# A helical minibinder against a halobacterial PUA domain protein

The target is a PUA domain-containing protein from Halobacteria, and the sequence used here may be just one domain of it.

Target sequence: MTEADPESAEIENTAAGETAEENESTEADDLPSLRITADYQFGAGAGSALFPRDEKLEIRRSSSGRPQQVHADGTRLVTYATDGRFTLGLAGGSRLANALDSPAGRVIVGDESEPFVRDGKNVFAKFVDEADGDIRAGDEVLVTHENGDLLAVGRAELDADAILDFTTGMAVKVRDGAGE

Starting binder sequence: SKERERKIEKLIDDIQTLAKFAENGWKKYKKTSSKKDRKDIIDDIKNAIDVAQMLMKKLKALL

Co-folded model of the target and the binder:
Amino acid sequence: MTEADPESAEIENTAAGETAEENESTEADDLPSLRITADYQFGAGAGSALFPRDEKLEIRRSSSGRPQQVHADGTRLVTYATDGRFTLGLAGGSRLANALDSPAGRVIVGDESEPFVRDGKNVFAKFVDEADGDIRAGDEVLVTHENGDLLAVGRAELDADAILDFTTGMAVKVRDGAGE
Amino acid sequence: SKERERKIEKLIDDIQTLAKFAENGWKKYKKTSSKKDRKDIIDDIKNAIDVAQMLMKKLKALL
């Protein structure tokens, strides 16, 4: 991904003249490309759900101006990793859970798992009731209860077929549990 | 009741599965030289143990 298209011709000189205030306030032009990236990663509608056009969002940036995180009202929605993929904060995960139809992007567990997943413990494949068939190892995923509640966000450690074969493996390495 | 018996049997089976995960993790740990990877493996084993402890507490309460 190149830098934001409208800024590419002036990148070195702009970076040299920056102040902290200038880096933050006016570079919301990155949001269209971040929405496209989110759609690619999470599916159609994800970009609009994570980054609504009518919401004030804060982009935290590297010293070179590259987006690193997107926040809403002081809360992290996503981190934009150097490989061009997002990891989710719980607030971002909640937005995706509300916008994407089940089971898209999800590993789904039942009542027996809910307390420990909310506490941030990993999801082991034996406890998974359902999973989006498109999940691959390394994907950022939502962990939800059968009733639709978001329980955690994290990284899939197995693809969907392996998860559903009731292996002794770990399905999701949980990054953040939703708590009680 | 039959439902209570099924819950007990499932908890035992789940605890056994977590113990197997820990065993497999320990075998991997012994074959791994990276200090970071060894720590990650141990953290995953401890995480599985924490879940097993919660299940053992539930099992004991049903008996």

The site consisted of a helix carrying Glu112, Ser113 and Phe116, a loop with Lys121, Asn122, Phe124, Lys126 and Phe127, a second loop running through Thr167, Thr168 and Met170, and Lys173 on a strand. The 63-residue binder faced it with two helices. Below, residues numbered above 100 belong to the target, and all others to the binder.

Every structure and binding effect described here was computed, not measured. Each variant was built from, and compared with, the parent, meaning the best design up to that point.

## The aromatic patch and its borders

Met54Leu, in helix 2, ranked worse than the starting design. Met54 had rested against the target's Phe116, whereas the leucine variant could not be placed reliably on the target. A flexible, unbranched side chain may fit against that ring more easily than a branched one.

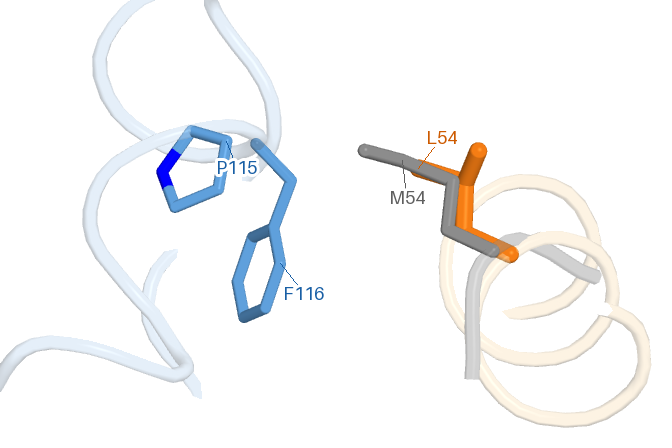
Met54Leu near the target's Pro115 and Phe116, with the old side chain in gray, the new one in orange and target residues in blue. These views use one predicted model apiece and draw its polar contacts as dashes; some don't hold up in repeat predictions, and the text doesn't count them.

Phe21Met, in helix 1, gave a large predicted loss. The phenylalanine had covered Phe124, Gly169 and Met170, and with methionine the model found no convincing binding mode. Both residues are hydrophobic, so the difference may have come from shape or from methionine's greater flexibility.

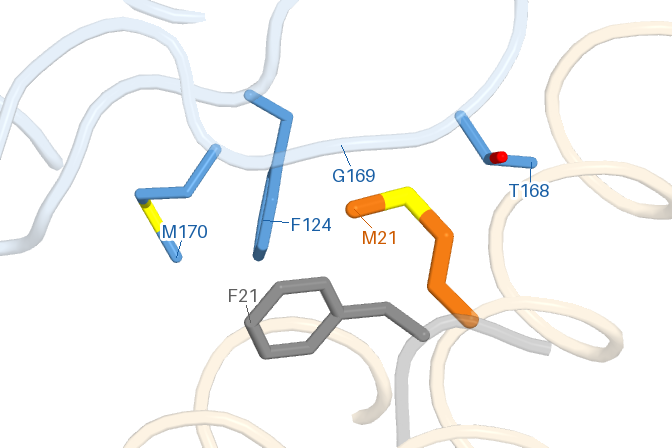
Phe21Met beside the target's Phe124, Thr168, Gly169 and Met170.

The predicted effect of Asn47Ser, in helix 2, was negative. Asn47 had lain against Lys121 and Asn122 and hydrogen-bonded to the Asn122 backbone. Serine still hydrogen-bonded to Asn122 but lost the packing. Asp44 picked up Met170, while Val51 lost Lys121. The smaller residue probably left too much of this loop uncovered.

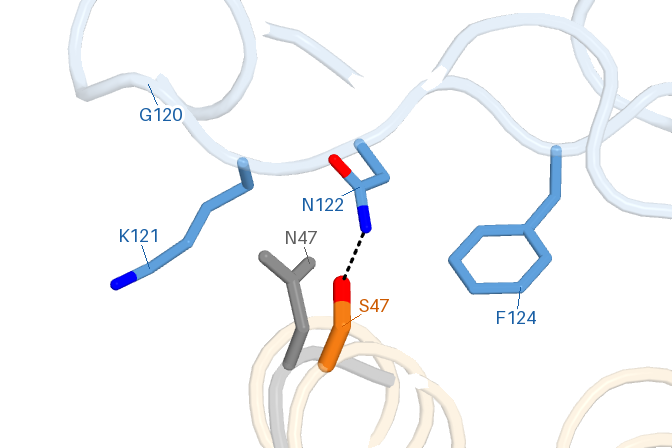
Asn47Ser next to the target's Gly120, Lys121, Asn122 and Phe124.

Together, Thr17Glu in helix 1 and Val51Glu in helix 2 ranked far worse. Thr17 had touched Lys126 and Thr168, and Val51 had touched Phe116 and Lys121; the double mutant had no dependable docked structure. Burying a carboxylate near aromatic rings is usually costly, which casts suspicion on Glu51, but the two effects could not be separated.

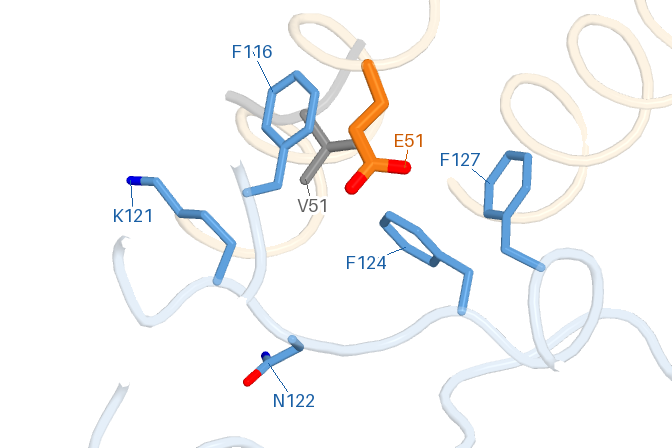
Val51Glu among the target's Phe116, Lys121, Asn122, Phe124 and Phe127.

Val51Phe brought a predicted gain and became the new parent. Where valine had reached only Phe116 and Lys121, the ring met Phe116, Phe124 and Phe127 along with Glu112 and Ser113. It apparently filled an aromatic hollow that valine had left partly empty.

The polar contacts nearby shifted too. Asp40 took over the Lys173 salt bridge from Asp44, which now hydrogen-bonded to Asn122 and touched Met170, while Asn47 let go of Asn122.

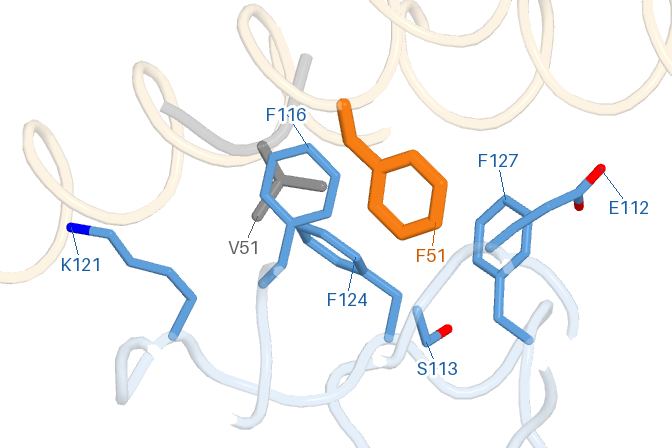
Val51Phe with the target's Glu112, Ser113, Phe116, Phe124 and Phe127.

## The Lys126 edge and the middle of helix 2

Asp13Lys, in helix 1, left the ranking essentially unchanged, so the parent was kept. Asp13 had formed a salt bridge with Lys126, whereas the lysine found no lasting partner. Asp14 also lost its bridge to Lys126, and Lys20 lost touch with Thr168. These ion pairs may have contributed little, as is common where water competes for the charges.

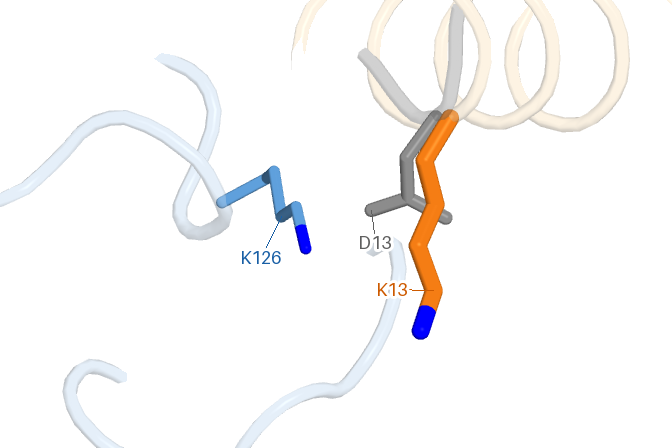
Asp13Lys near the target's Lys126.

Combining Thr17Ser with Phe51Tyr produced a predicted loss. Ser17 kept threonine's contact with Lys126 and added a hydrogen bond to the Thr167 backbone. Tyr51 stayed against the target's phenylalanines and hydrogen-bonded to Ser113, backbone included, but no longer touched Glu112. The new bonds may not have repaid the cost of stripping water from the polar groups, although neither mutation was tested alone.

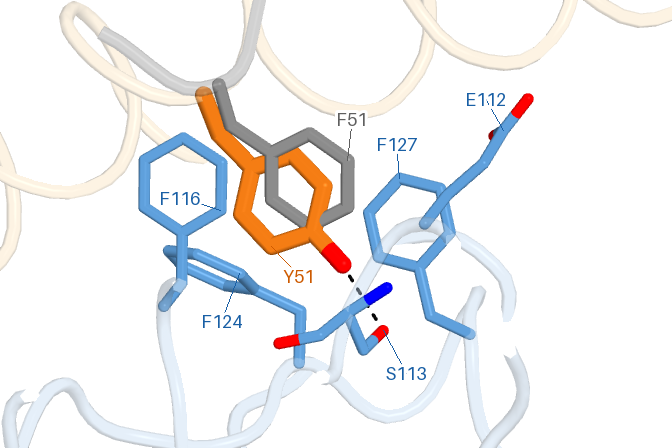
Phe51Tyr facing the target's Glu112, Ser113, Phe116, Phe124 and Phe127.

With Phe51Pro, the predicted effect was strongly negative. The ring that had spanned Phe116, Phe124 and Phe127 was gone, and the binder's position became uncertain. Proline also lacks the backbone NH needed for helical hydrogen bonding, so it probably distorted helix 2 as well as emptying the hollow.

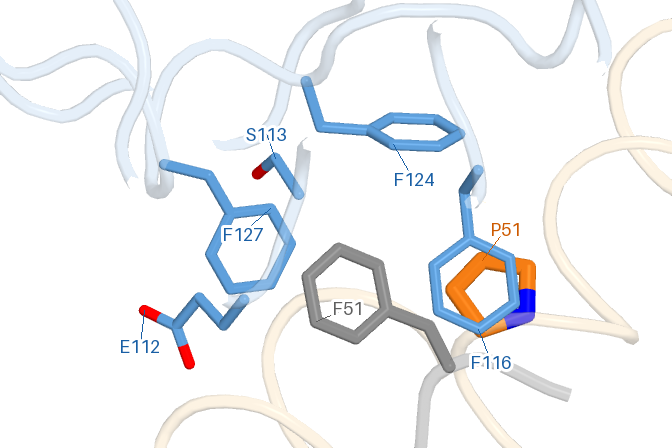
Phe51Pro opposite the target's Glu112, Ser113, Phe116, Phe124 and Phe127.

One position earlier, Asp50Tyr ranked far worse. Aspartate had only grazed Phe116, and tyrosine made fuller contact with it, but the Asp40 salt bridge to Lys173 disappeared. The bulky ring may have shifted how the helix sat, though the contacts did not clearly account for so large a drop.

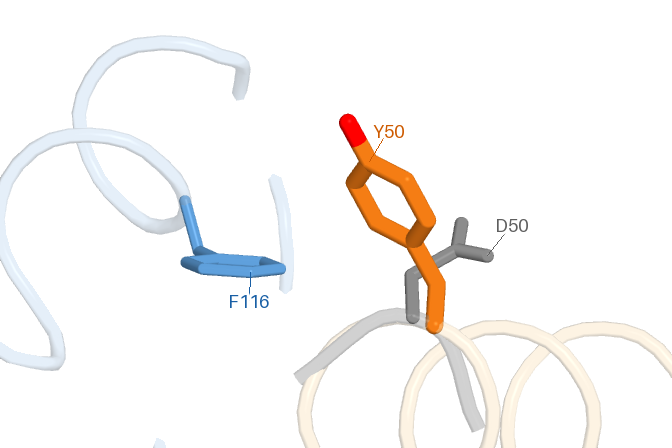
Asp50Tyr beside the target's Phe116.

## Around Phe127 and Lys173

A large predicted loss followed Asp14Ile, in helix 1. Asp14 had paired with Lys126 while touching Phe127. Isoleucine kept only the Phe127 contact, and Met54 lost Glu112. The missing salt bridge was unlikely to be the whole story, since it had also vanished in Asp13Lys at no evident cost. A nonpolar, β-branched residue may simply have fitted this charged edge poorly.

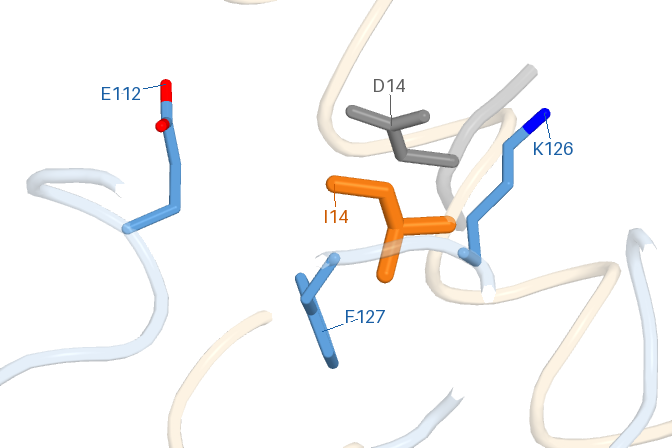
Asp14Ile near the target's Glu112, Lys126 and Phe127.

Leu18Ile, a turn further along helix 1, ranked worse. Leucine had sat against Phe124 and Phe127, but isoleucine merely brushed Phe127. On helix 2, Asp44 and Asn47 returned to their starting partners, Lys173 and Asn122, and Asp40 lost its bridge. Branching closer to the backbone probably left the side chain the wrong shape to reach both rings.

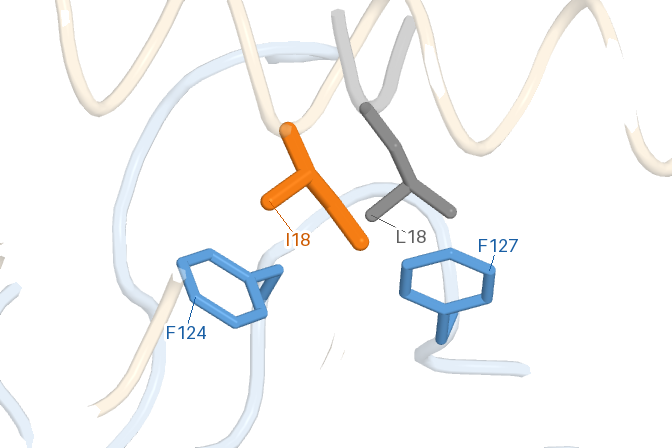
Leu18Ile with the target's Phe124 and Phe127.

For Asp44Arg, in helix 2, the predicted loss was large. Arginine kept the Met170 contact and formed a salt bridge with Glu157, but it gave up aspartate's hydrogen bond to Asn122 and came close to Arg155 and Lys173. Repulsion from those positive residues likely outweighed both the new bridge and Asn47's restored bond to the Asn122 backbone.

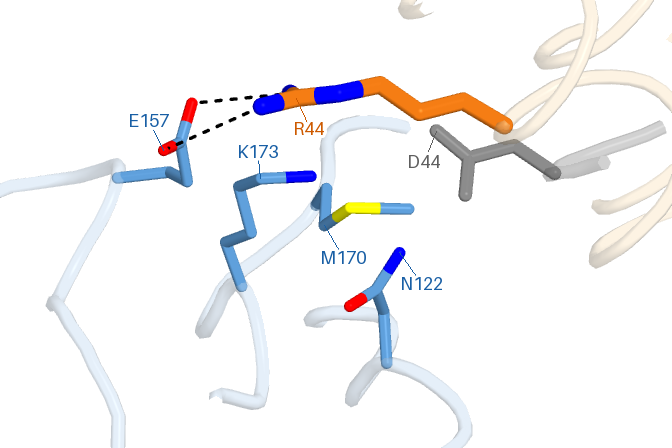
Asp44Arg among the target's Asn122, Glu157, Met170 and Lys173.

## Along helix 2 and across to helix 1

Lys36Leu ranked better and was carried forward alongside Phe51. Neither lysine nor leucine made a persistent contact with the target from this early part of helix 2, so the contacts did not explain the result. An effect on the binder's own helix or net charge was possible.

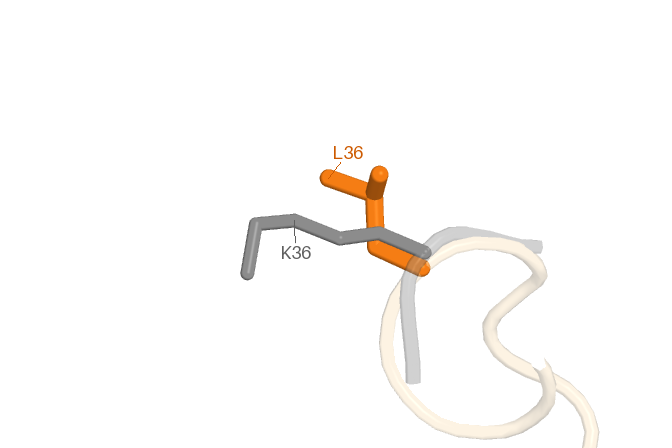
Lys36Leu, with no target residue close enough to be drawn.

Leu55Val, later in the same helix, had a negative predicted effect. Leucine had reached Glu112 and Phe127, and valine reached neither. The shorter side chain presumably left a gap at the edge of the aromatic patch, and valine is also less comfortable in a helix.

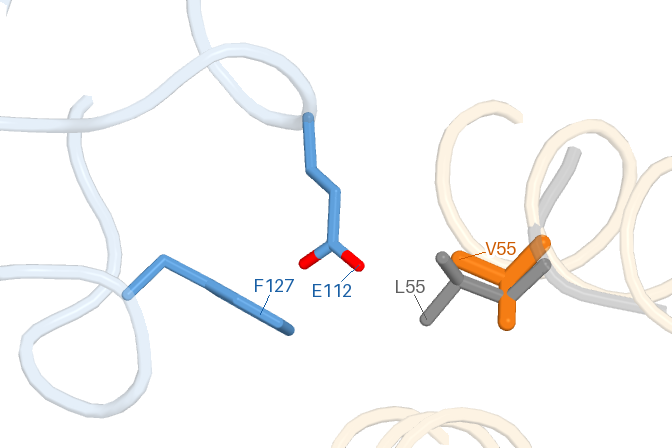
Leu55Val near the target's Glu112 and Phe127.

Back on helix 1, Leu18Tyr ranked far worse. In place of leucine's fit against Phe124 and Phe127, there was no trustworthy model of the complex. Tyrosine was probably too bulky or too polar here. Taken with the isoleucine result, this suggested a space closely matched to leucine.

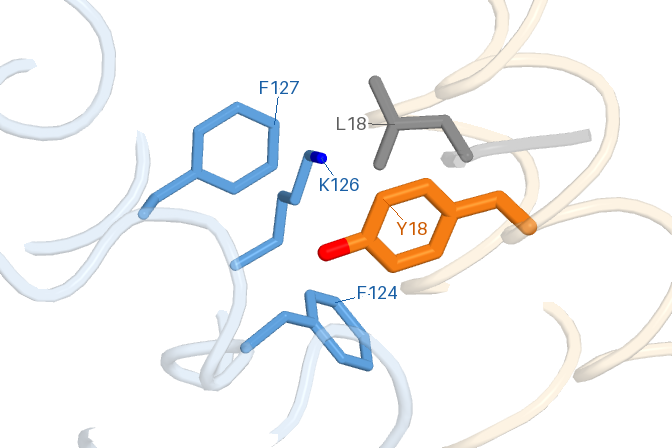
Leu18Tyr beside the target's Phe124, Lys126 and Phe127.

Asn47Leu gave a predicted gain and joined the parent. Asn47 had been touching Lys121 and Phe124, and leucine kept those contacts while adding Phe116 and Asn122. Asp50 also settled against Phe116, and Asp14 no longer sat close to the like-charged Glu112. Considering serine's earlier loss, this position seemed to reward nonpolar coverage more than hydrogen bonding.

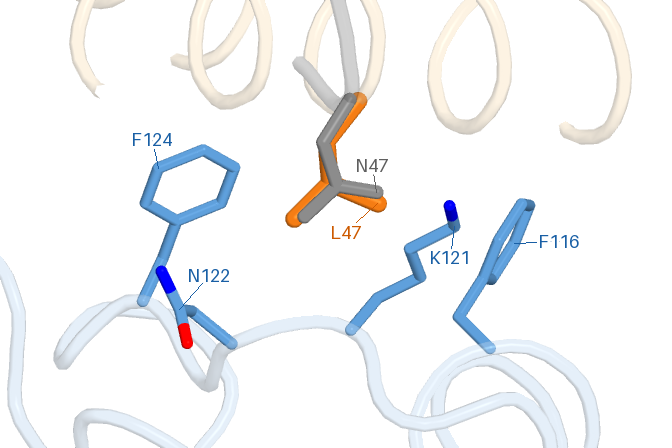
Asn47Leu with the target's Phe116, Lys121, Asn122 and Phe124.

Phe21Ile and Lys58His, made together, ranked better, and both were kept. Ile21 retained phenylalanine's contacts with Phe124 and Thr168 but dropped Lys126 and Gly169. Late in helix 2, His58 replaced lysine's salt bridge to Glu112 with a hydrogen bond. Isoleucine is less flexible than methionine, which might explain why it was tolerated, but neither mutation could be credited separately.

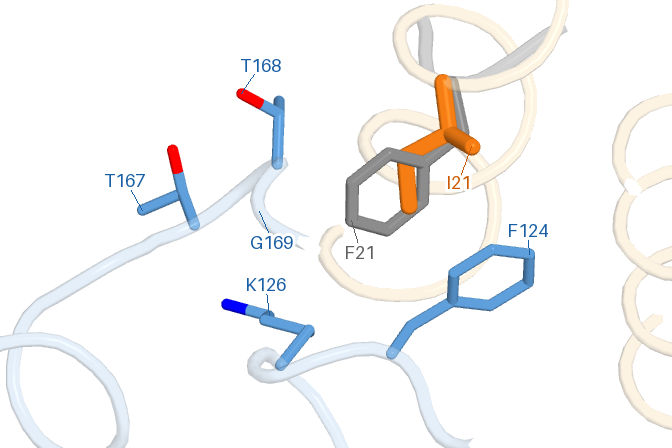
Phe21Ile near the target's Phe124, Lys126, Thr167, Thr168 and Gly169.

## The whole interface

That last variant was the best overall, carrying Phe21Ile, Lys36Leu, Asn47Leu, Val51Phe and Lys58His. It ranked far better than the starting design, and its interface was predicted with confidence.

Final binder sequence: SKERERKIEKLIDDIQTLAKIAENGWKKYKKTSSKLDRKDIIDDIKLAIDFAQMLMKHLKALL

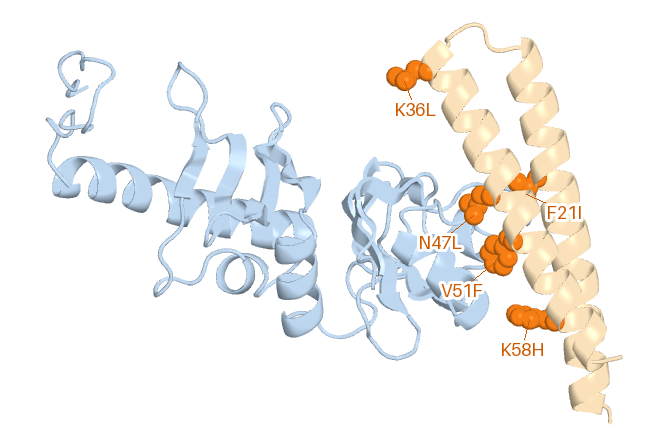
The final complex, with the target in pale blue, the binder in pale orange and side chains that differ from the start as orange spheres.

The predictions favored, above all, well-fitted hydrophobic coverage of the target's Phe116, Phe124 and Phe127. On the binder, that meant phenylalanine at 51, leucine at 18 and 47, and methionine at 54, with leucine at 55 along the edge. Position 21 accepted phenylalanine or, alongside His58, isoleucine. Leucine was also preferred at 36, for reasons the interface did not reveal.

Around that core, the favored design stayed polar, with Asp14 at Lys126, Asp40 at Lys173, Asp44 at Asn122 and His58 at Glu112. The charge at 13 mattered little.

The models argued against shrinking 47 or 55, putting proline at 51, tyrosine at 18 or 50, or isoleucine at 14, and placing a positive residue at 44 near the target's Arg155 and Lys173. Polar replacements at 51 also fared poorly, though only ever paired with a change at 17. Even conservative swaps such as Leu18Ile, Phe21Met and Met54Leu were predicted to cost binding, so side-chain shape appeared to matter as well as hydrophobicity.